# Fitting an antibody Fv to a 1,3-beta-glucan synthase regulator

A lysine followed by three acidic residues marked one loop of the target, a 1,3-beta-glucan synthase regulator or one domain of it. The binder was an antibody Fv. All structures and binding effects were computed rather than measured.

Target: MADIQDLIDRLNSSSKHEIFWLGAADKSQISNLENALMLTFPEDFKVFLEKTGGGGVVEQEISGIEDNNALAEFGGTIFYDTNYCRKEYSLPDNLVVIYLKDDEVCWCIDTSKNNNGVVVSFDLFSKKIAKNLFPSFYDFFKEYVELRS

Starting Fv: VH: EVQLQESGPSLVKPSQTLSLTCSVTGDSVSKKYWSWIRKFPGNKLEYMGYIKKDGRAFYHPSLKSRISITRDTSKNQYYLQLNSVTTEDTATYYCASGDRRVWGAGTTVTVSS VL: DIVLTQSPATLSVTPGDSVSLSCRASQSVVFDLHWYQQKSHESPRLLIKYADIRISGIPSRFSGSGSGTDFTLSINSVETEDFGMYFCQQTYLFPKTFGGGTKLEIK

Numbering is sequential along each chain. Binder residues are marked VH or VL, and unmarked residues belong to the target. Each round began from the parent sequence, the best design up to that point.

## Round 1

With VH K31S + VL F31M in place, the binder was predicted to hold the target more tightly, and became the parent sequence. In CDR-L1, VL Phe31 had rested against Lys131; the flexible methionine kept that contact and also reached Leu133, plausibly adding hydrophobic packing. Neither residue at VH 31 touched the target steadily, although the two mutations were not tested separately.

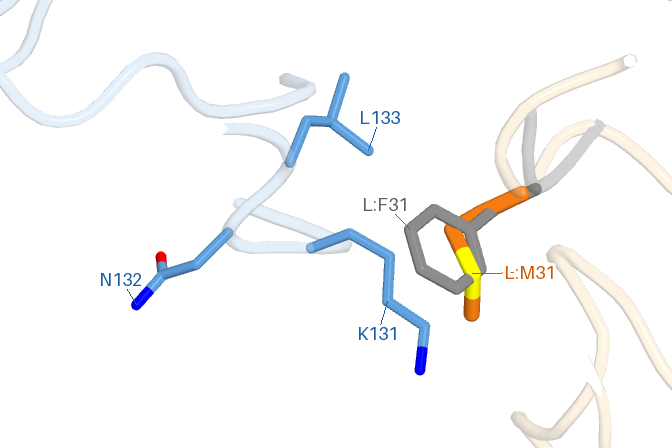
VL F31M beside Lys131 and Leu133, with the old side chain gray, the new one orange and target residues blue. In every panel, a dashed line is a polar contact in that particular model; the text follows the consensus of the predictions, so the two can differ.

## Round 2

In the presence of VH Y33E + D99S, predicted binding fell sharply, and no reliable pose emerged. VH Tyr33 in CDR-H1 had covered Asp103, Glu104 and Phe125 and hydrogen-bonded to Glu104, while VH Asp99 in CDR-H3 had touched Phe125. Replacing the ring with a carboxylate beside two acids was probably costly in this arrangement.

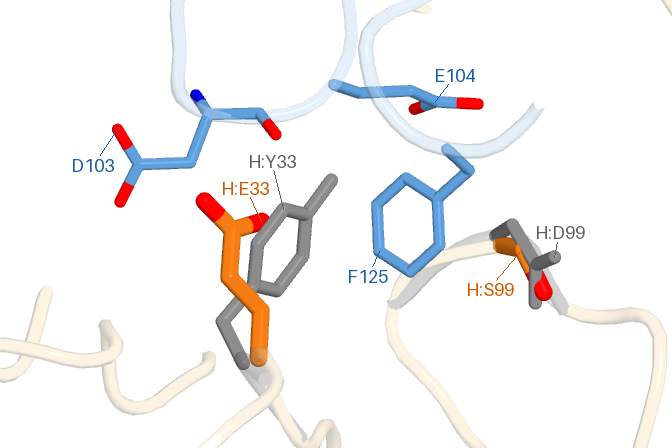
VH Y33E + D99S near Asp103, Glu104 and Phe125, with the variant laid onto the earlier pose.

## Round 3

Carrying VH K52A + R100G, the binder was predicted to be severely impaired, and could not be placed with confidence. VH Lys52 in CDR-H2 had only grazed Asp103, but VH Arg100 in CDR-H3 had formed a salt bridge with Glu104. Removing two positive charges likely weakened attraction to the acidic loop.

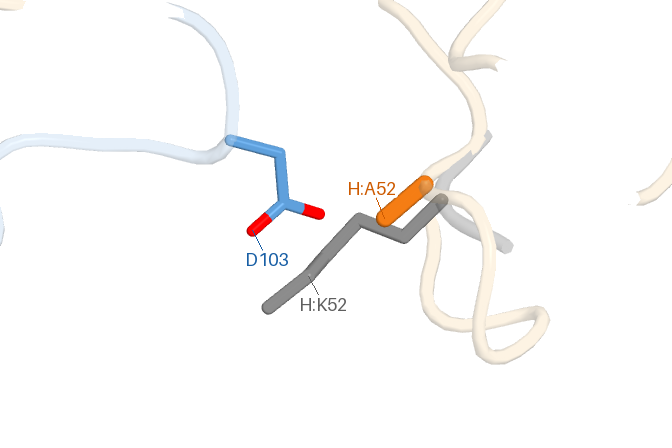
VH K52A near Asp103, with the variant laid onto the earlier pose.

## Round 4

Engineered into the parent sequence, VH Y33E + VL I55L greatly loosened modelled binding. VH Glu33 retained only the tyrosine's contact with Asp103. The pose shifted, separating VL Met31 from Leu133 and VL Tyr50 from Asp123. Since VL 55 in CDR-L2 made no steady contact either way, the glutamate was the likelier cause.

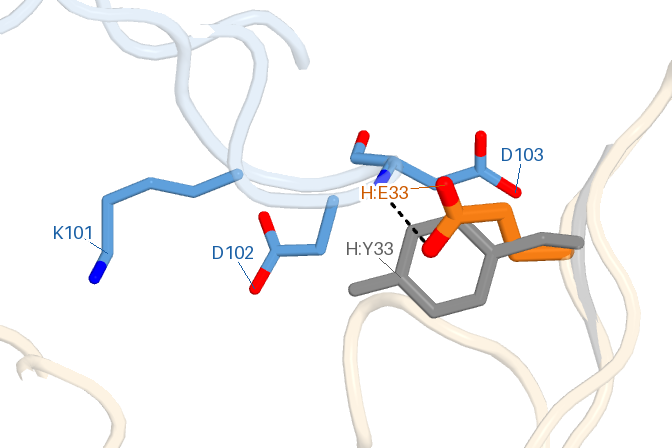
VH Y33E near Lys101, Asp102 and Asp103, with the old binder laid onto the new pose.

## Round 5

Introduced together, VH Y33E + D99S + VL Y92T improved predicted affinity and were carried forward. In CDR-L3, VL Tyr92 had packed against Trp107 and Leu147 and hydrogen-bonded to Lys101 and Arg148. The smaller threonine made backbone hydrogen bonds with Gln60 and Arg148.

The Fv repositioned. VH Glu33 formed a backbone hydrogen bond with Asp103 despite their like charges, VH Ser99 met Glu104, and VH Tyr50 gained Glu59, while salt bridges from VH Lys53 to Glu88 and VH Arg100 to Glu104 broke. Only VL Y92T distinguished this variant from that of round 2, so removing the ring apparently allowed a pose that accommodated the VH pair.

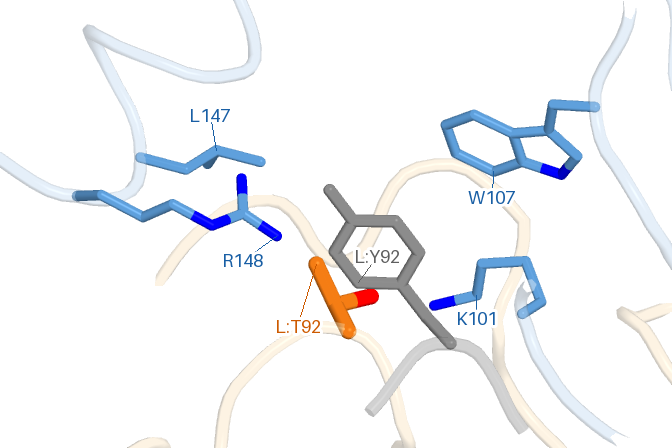
VL Y92T among Lys101, Trp107, Leu147 and Arg148.

## Round 6

Applied to this binder, VL V30S + I53E was predicted to be beneficial, and the variant became the parent sequence. Both hydrophobic residues had only brushed the target. VL Ser30 in CDR-L1 now hydrogen-bonded to Glu143, and VL Glu53 in CDR-L2 formed a salt bridge with Lys131, though it lay near acidic Asp123. Polar groups seemed better suited to these charged neighbours. VH Ser99 also gained packing against Asp103 and Phe125.

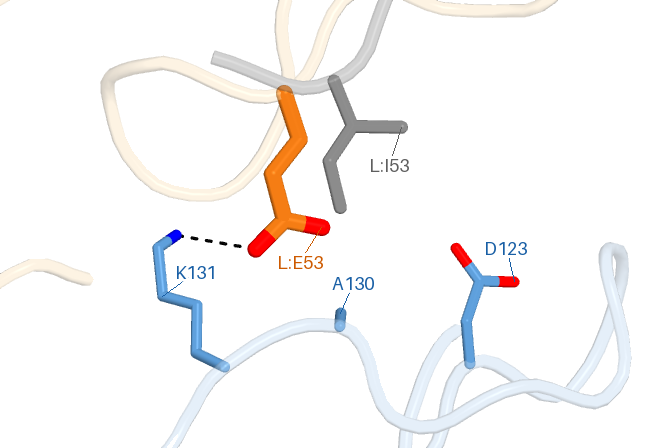
VL I53E beside Asp123, Ala130 and Lys131.

## Round 7

Once VH S99K + VL S30G was introduced, the binder was expected to bind far more loosely. VH Ser99 had nestled against Asp103, Glu104 and Phe125, whereas lysine touched only Asp103 and formed no salt bridge. A long side chain may have fitted poorly despite its complementary charge. VL Gly30 also gave up the hydrogen bond to Glu143.

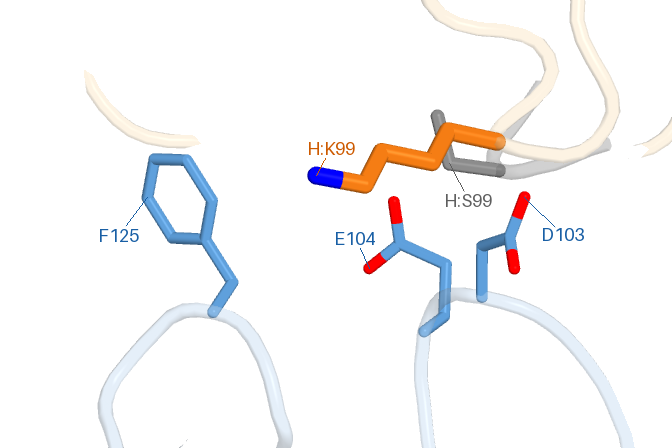
VH S99K beside Asp103, Glu104 and Phe125.

## Round 8

With VH K52R + VL S30G + Y50F, predicted binding appeared essentially unaffected, and the parent sequence stayed. VH Arg52 kept the lysine's hydrogen bond to the Glu59 backbone and gained a salt bridge with Glu61 as VH Arg56 lost its own. In CDR-L2, VL Phe50 still packed against Val105 but lacked the tyrosine's bonds to Asp102 and Lys131. VL Gly30 again lost the Glu143 bond; its tolerance here suggested that VH S99K had been the main burden in round 7.

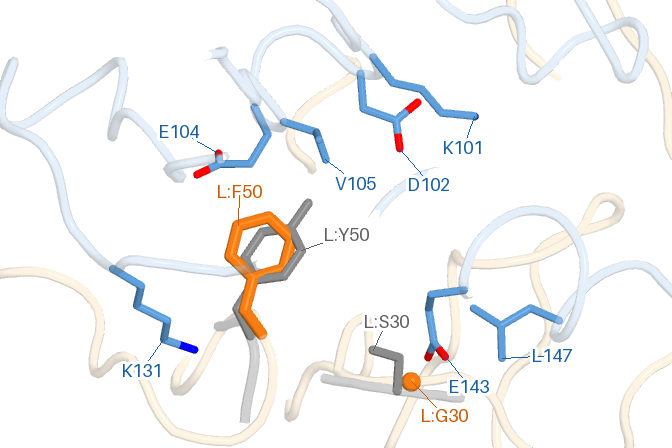
VL Y50F + S30G with Lys101, Asp102, Glu104, Val105, Lys131, Glu143 and Leu147.

## Round 9

Bearing VH R56Y + VL D52T + E53P, the binder fell far below the parent sequence in predicted binding and had no dependable pose. Each original residue had formed a salt bridge: VH Arg56 in CDR-H2 with Glu61, and both CDR-L2 acids with Lys131. Neutral replacements could not preserve these pairs, and proline may also have strained the loop.

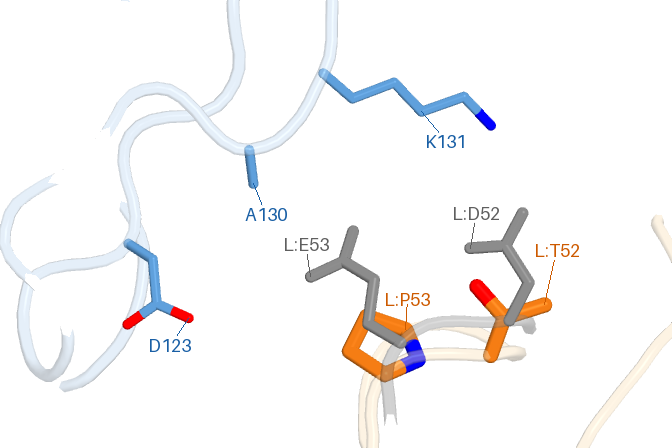
VL E53P + D52T near Asp123, Ala130 and Lys131.

## Round 10

Built into the parent sequence, VH K32R + F58I markedly weakened computed binding. VH Lys32 in CDR-H1 had packed against Asp103, but arginine merely skimmed it, Tyr84 and Tyr89. In CDR-H2, VH Phe58 had spanned Val58 and Glu59; isoleucine reached only Glu59, and VH Lys52 lost its bond to that residue's backbone. The flat ring may have steadied this patch.

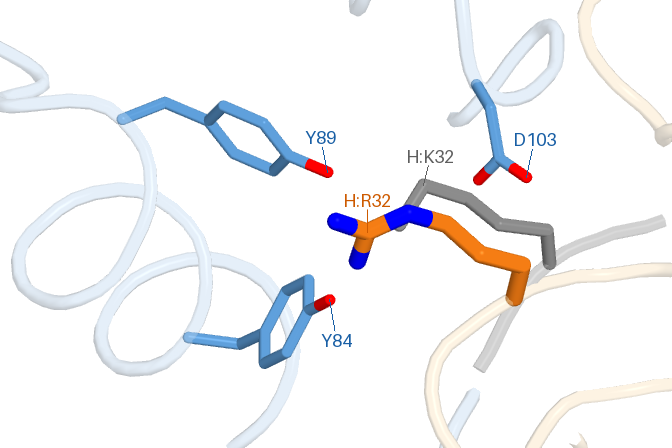
VH K32R near Tyr84, Tyr89 and Asp103.

## Round 11

The combination VH F58I + VL Y50E gave a heavily compromised predicted affinity. VH Ile58 again missed Val58, and VH Tyr50 and VH Lys52 lost their hydrogen bonds to Glu59. VL Glu50 kept the backbone bond with Lys131 but shed the tyrosine's contacts with Lys101, Asp102 and Val105. A carboxylate probably suited this acidic neighbourhood poorly.

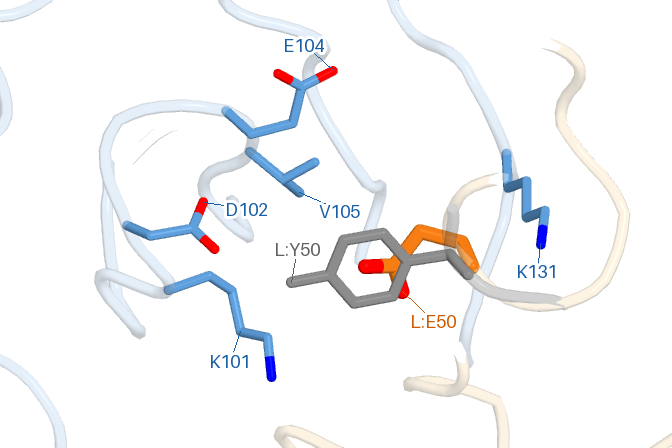
VL Y50E among Lys101, Asp102, Glu104, Val105 and Lys131.

## Round 12

Applied together, VL S28Y + S30R + F94L were predicted to be roughly neutral and were not retained. In CDR-L1, VL Tyr28 packed against Leu147, which serine had scarcely touched, and hydrogen-bonded to Glu143. VL Arg30 replaced a hydrogen bond to Glu143 with a salt bridge and reached Trp107. In CDR-L3, VL Leu94 kept Glu59 and added Gln60. Packing lost elsewhere, against Lys131 and Arg148, may have offset these gains.

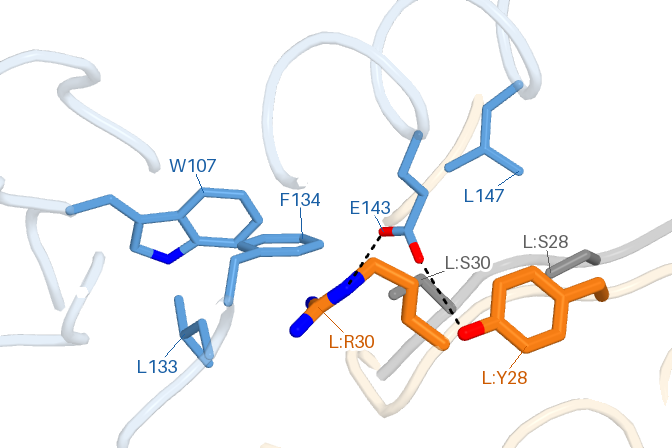
VL S30R + S28Y beside Trp107, Leu133, Phe134, Glu143 and Leu147.

## Round 13

With VH E33N + VL Y50K installed, the binder was predicted to bind much more weakly, with no trustworthy pose. Asparagine removed the like charge beside Asp103, but lysine replaced the ring that had lain against Lys101 and Val105. Lost aromatic packing was a plausible cause, though the mutations could not be disentangled.

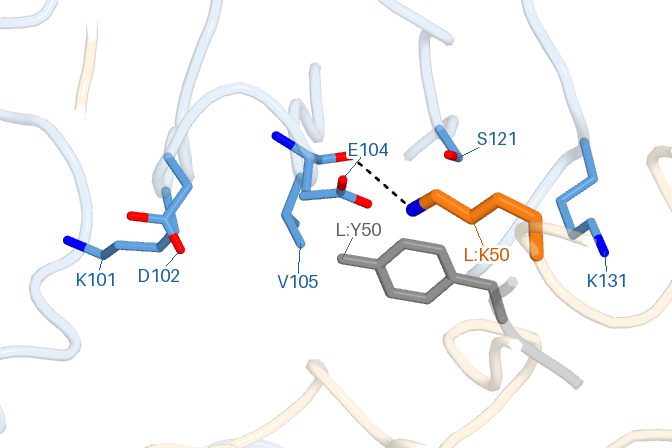
VL Y50K near Lys101, Asp102, Glu104, Val105, Ser121 and Lys131.

## Round 14

In the presence of VH F58Y + VL T91W, modelled binding was greatly diminished. VL Thr91 in CDR-L3 had made a backbone hydrogen bond with Lys101; tryptophan instead lay against Asp102, its bulk perhaps disturbing the fit. VH Tyr58 missed Val58 despite being aromatic, and the CDR-H2 bonds from VH Lys52 to Glu59 and VH Arg56 to Glu61 disappeared.

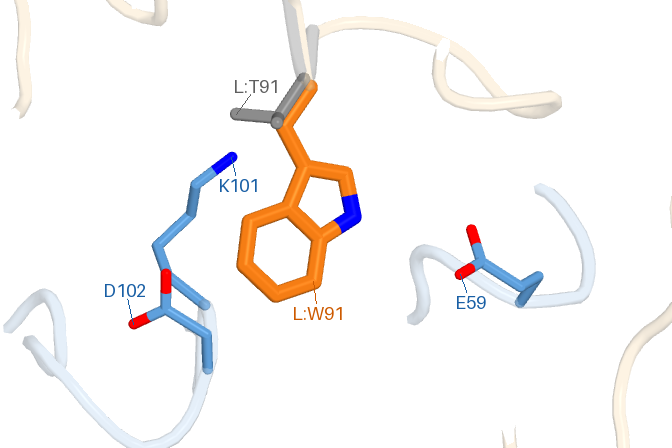
VL T91W near Glu59, Lys101 and Asp102.

## Round 15

Carrying VL S28Y + Y50R + E53Q, the binder was impaired in predicted binding relative to the parent sequence. VL Tyr28 again packed against Leu147, but VL Arg50 retained only Val105 among the tyrosine's partners, and VL Gln53 lost the salt bridge with Lys131. These CDR-L2 losses apparently outweighed the new contacts.

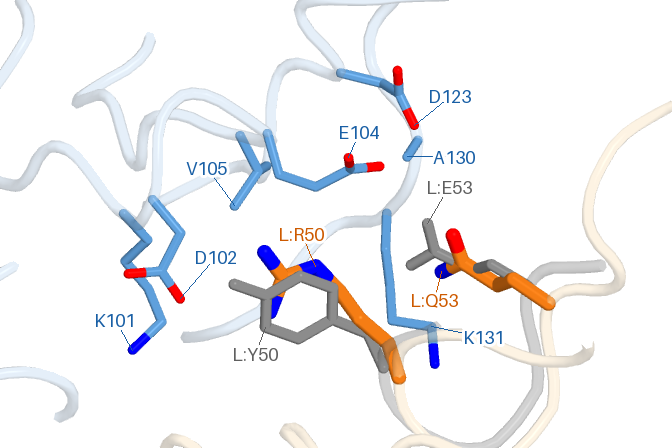
VL Y50R + E53Q near the Lys101 loop, Val105, Asp123, Ala130 and Lys131.

## Round 16

Engineered into the parent sequence, VH R56N + VL T92K + L93M drastically loosened predicted binding and left the pose unresolved. VH Arg56 had paired with Glu61, VL Thr92 had bonded to Gln60 and Arg148, and VL Leu93 had packed against Arg148. Losing the salt bridge and placing a lysine near Arg148 could both have contributed.

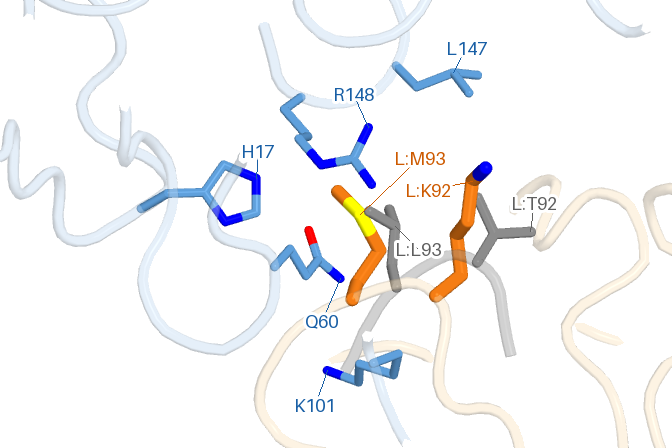
VL T92K + L93M near Gln60, Lys101, Leu147 and Arg148.

## Round 17

Introduced into the binder, VH S99Y + VL S30R + D32Q gave a far lower predicted affinity. VH Tyr99 kept only Phe125 of the serine's partners. In CDR-L1, VL Gln32 exchanged the aspartate's salt bridge with Lys101 for hydrogen bonds to Trp107 and Ser121, while VL Arg30 again paired with Glu143. The pose shifted, perhaps through crowding at VH 99 or loss of the Lys101 charge pair.

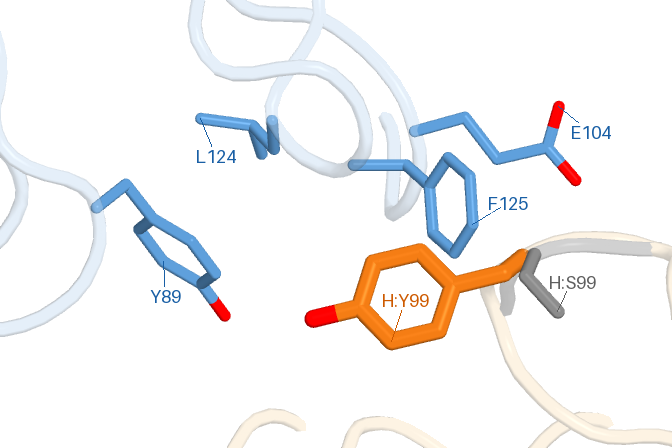
VH S99Y near Tyr89, Glu104, Leu124 and Phe125, with the old binder laid onto the new pose.

## What the predictions favored

The best design came from round 6 and carried VH K31S + Y33E + D99S and VL V30S + F31M + I53E + Y92T. It had a confidently modelled interface and was predicted to bind far better than the starting Fv.

Final Fv: VH: EVQLQESGPSLVKPSQTLSLTCSVTGDSVSSKEWSWIRKFPGNKLEYMGYIKKDGRAFYHPSLKSRISITRDTSKNQYYLQLNSVTTEDTATYYCASGSRRVWGAGTTVTVSS VL: DIVLTQSPATLSVTPGDSVSLSCRASQSVSMDLHWYQQKSHESPRLLIKYADERISGIPSRFSGSGSGTDFTLSINSVETEDFGMYFCQQTTLFPKTFGGGTKLEIK

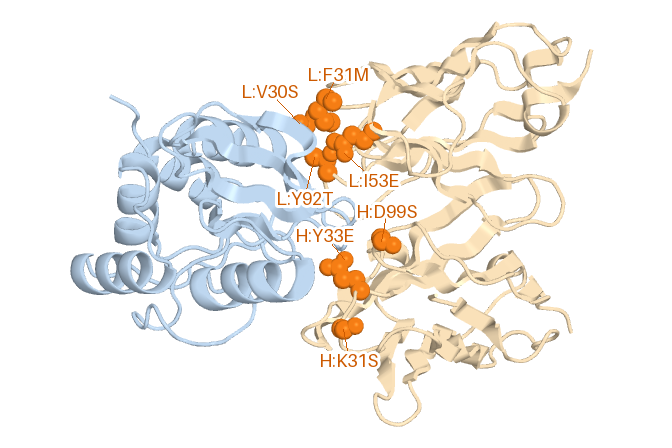
The final complex, with the target pale blue, the binder pale orange and side chains that differ from the start shown as orange spheres.

The predictions favored matching charges around the Lys101 loop: VL Asp32 for Lys101, VH Arg100 for Asp102, and VH Arg101 and VL Lys49 for Glu104. Farther out, Lys131 was served by acids at VL 52 and 53, and Glu61 by an arginine in CDR-H2. They also favored an aromatic ring at VL 50 against Val105, phenylalanine at VH 58 over Val58 and Glu59, and small polar residues at VH 99, VL 91 and VL 92. VL 28 and 30 appeared permissive.

Most of these preferences were inferred from combined mutations. The changes to avoid were bulk at VH 99 or VL 91, charge at VL 50, wholesale removal of salt bridges, and glutamate at VH 33 while VL 92 remained tyrosine.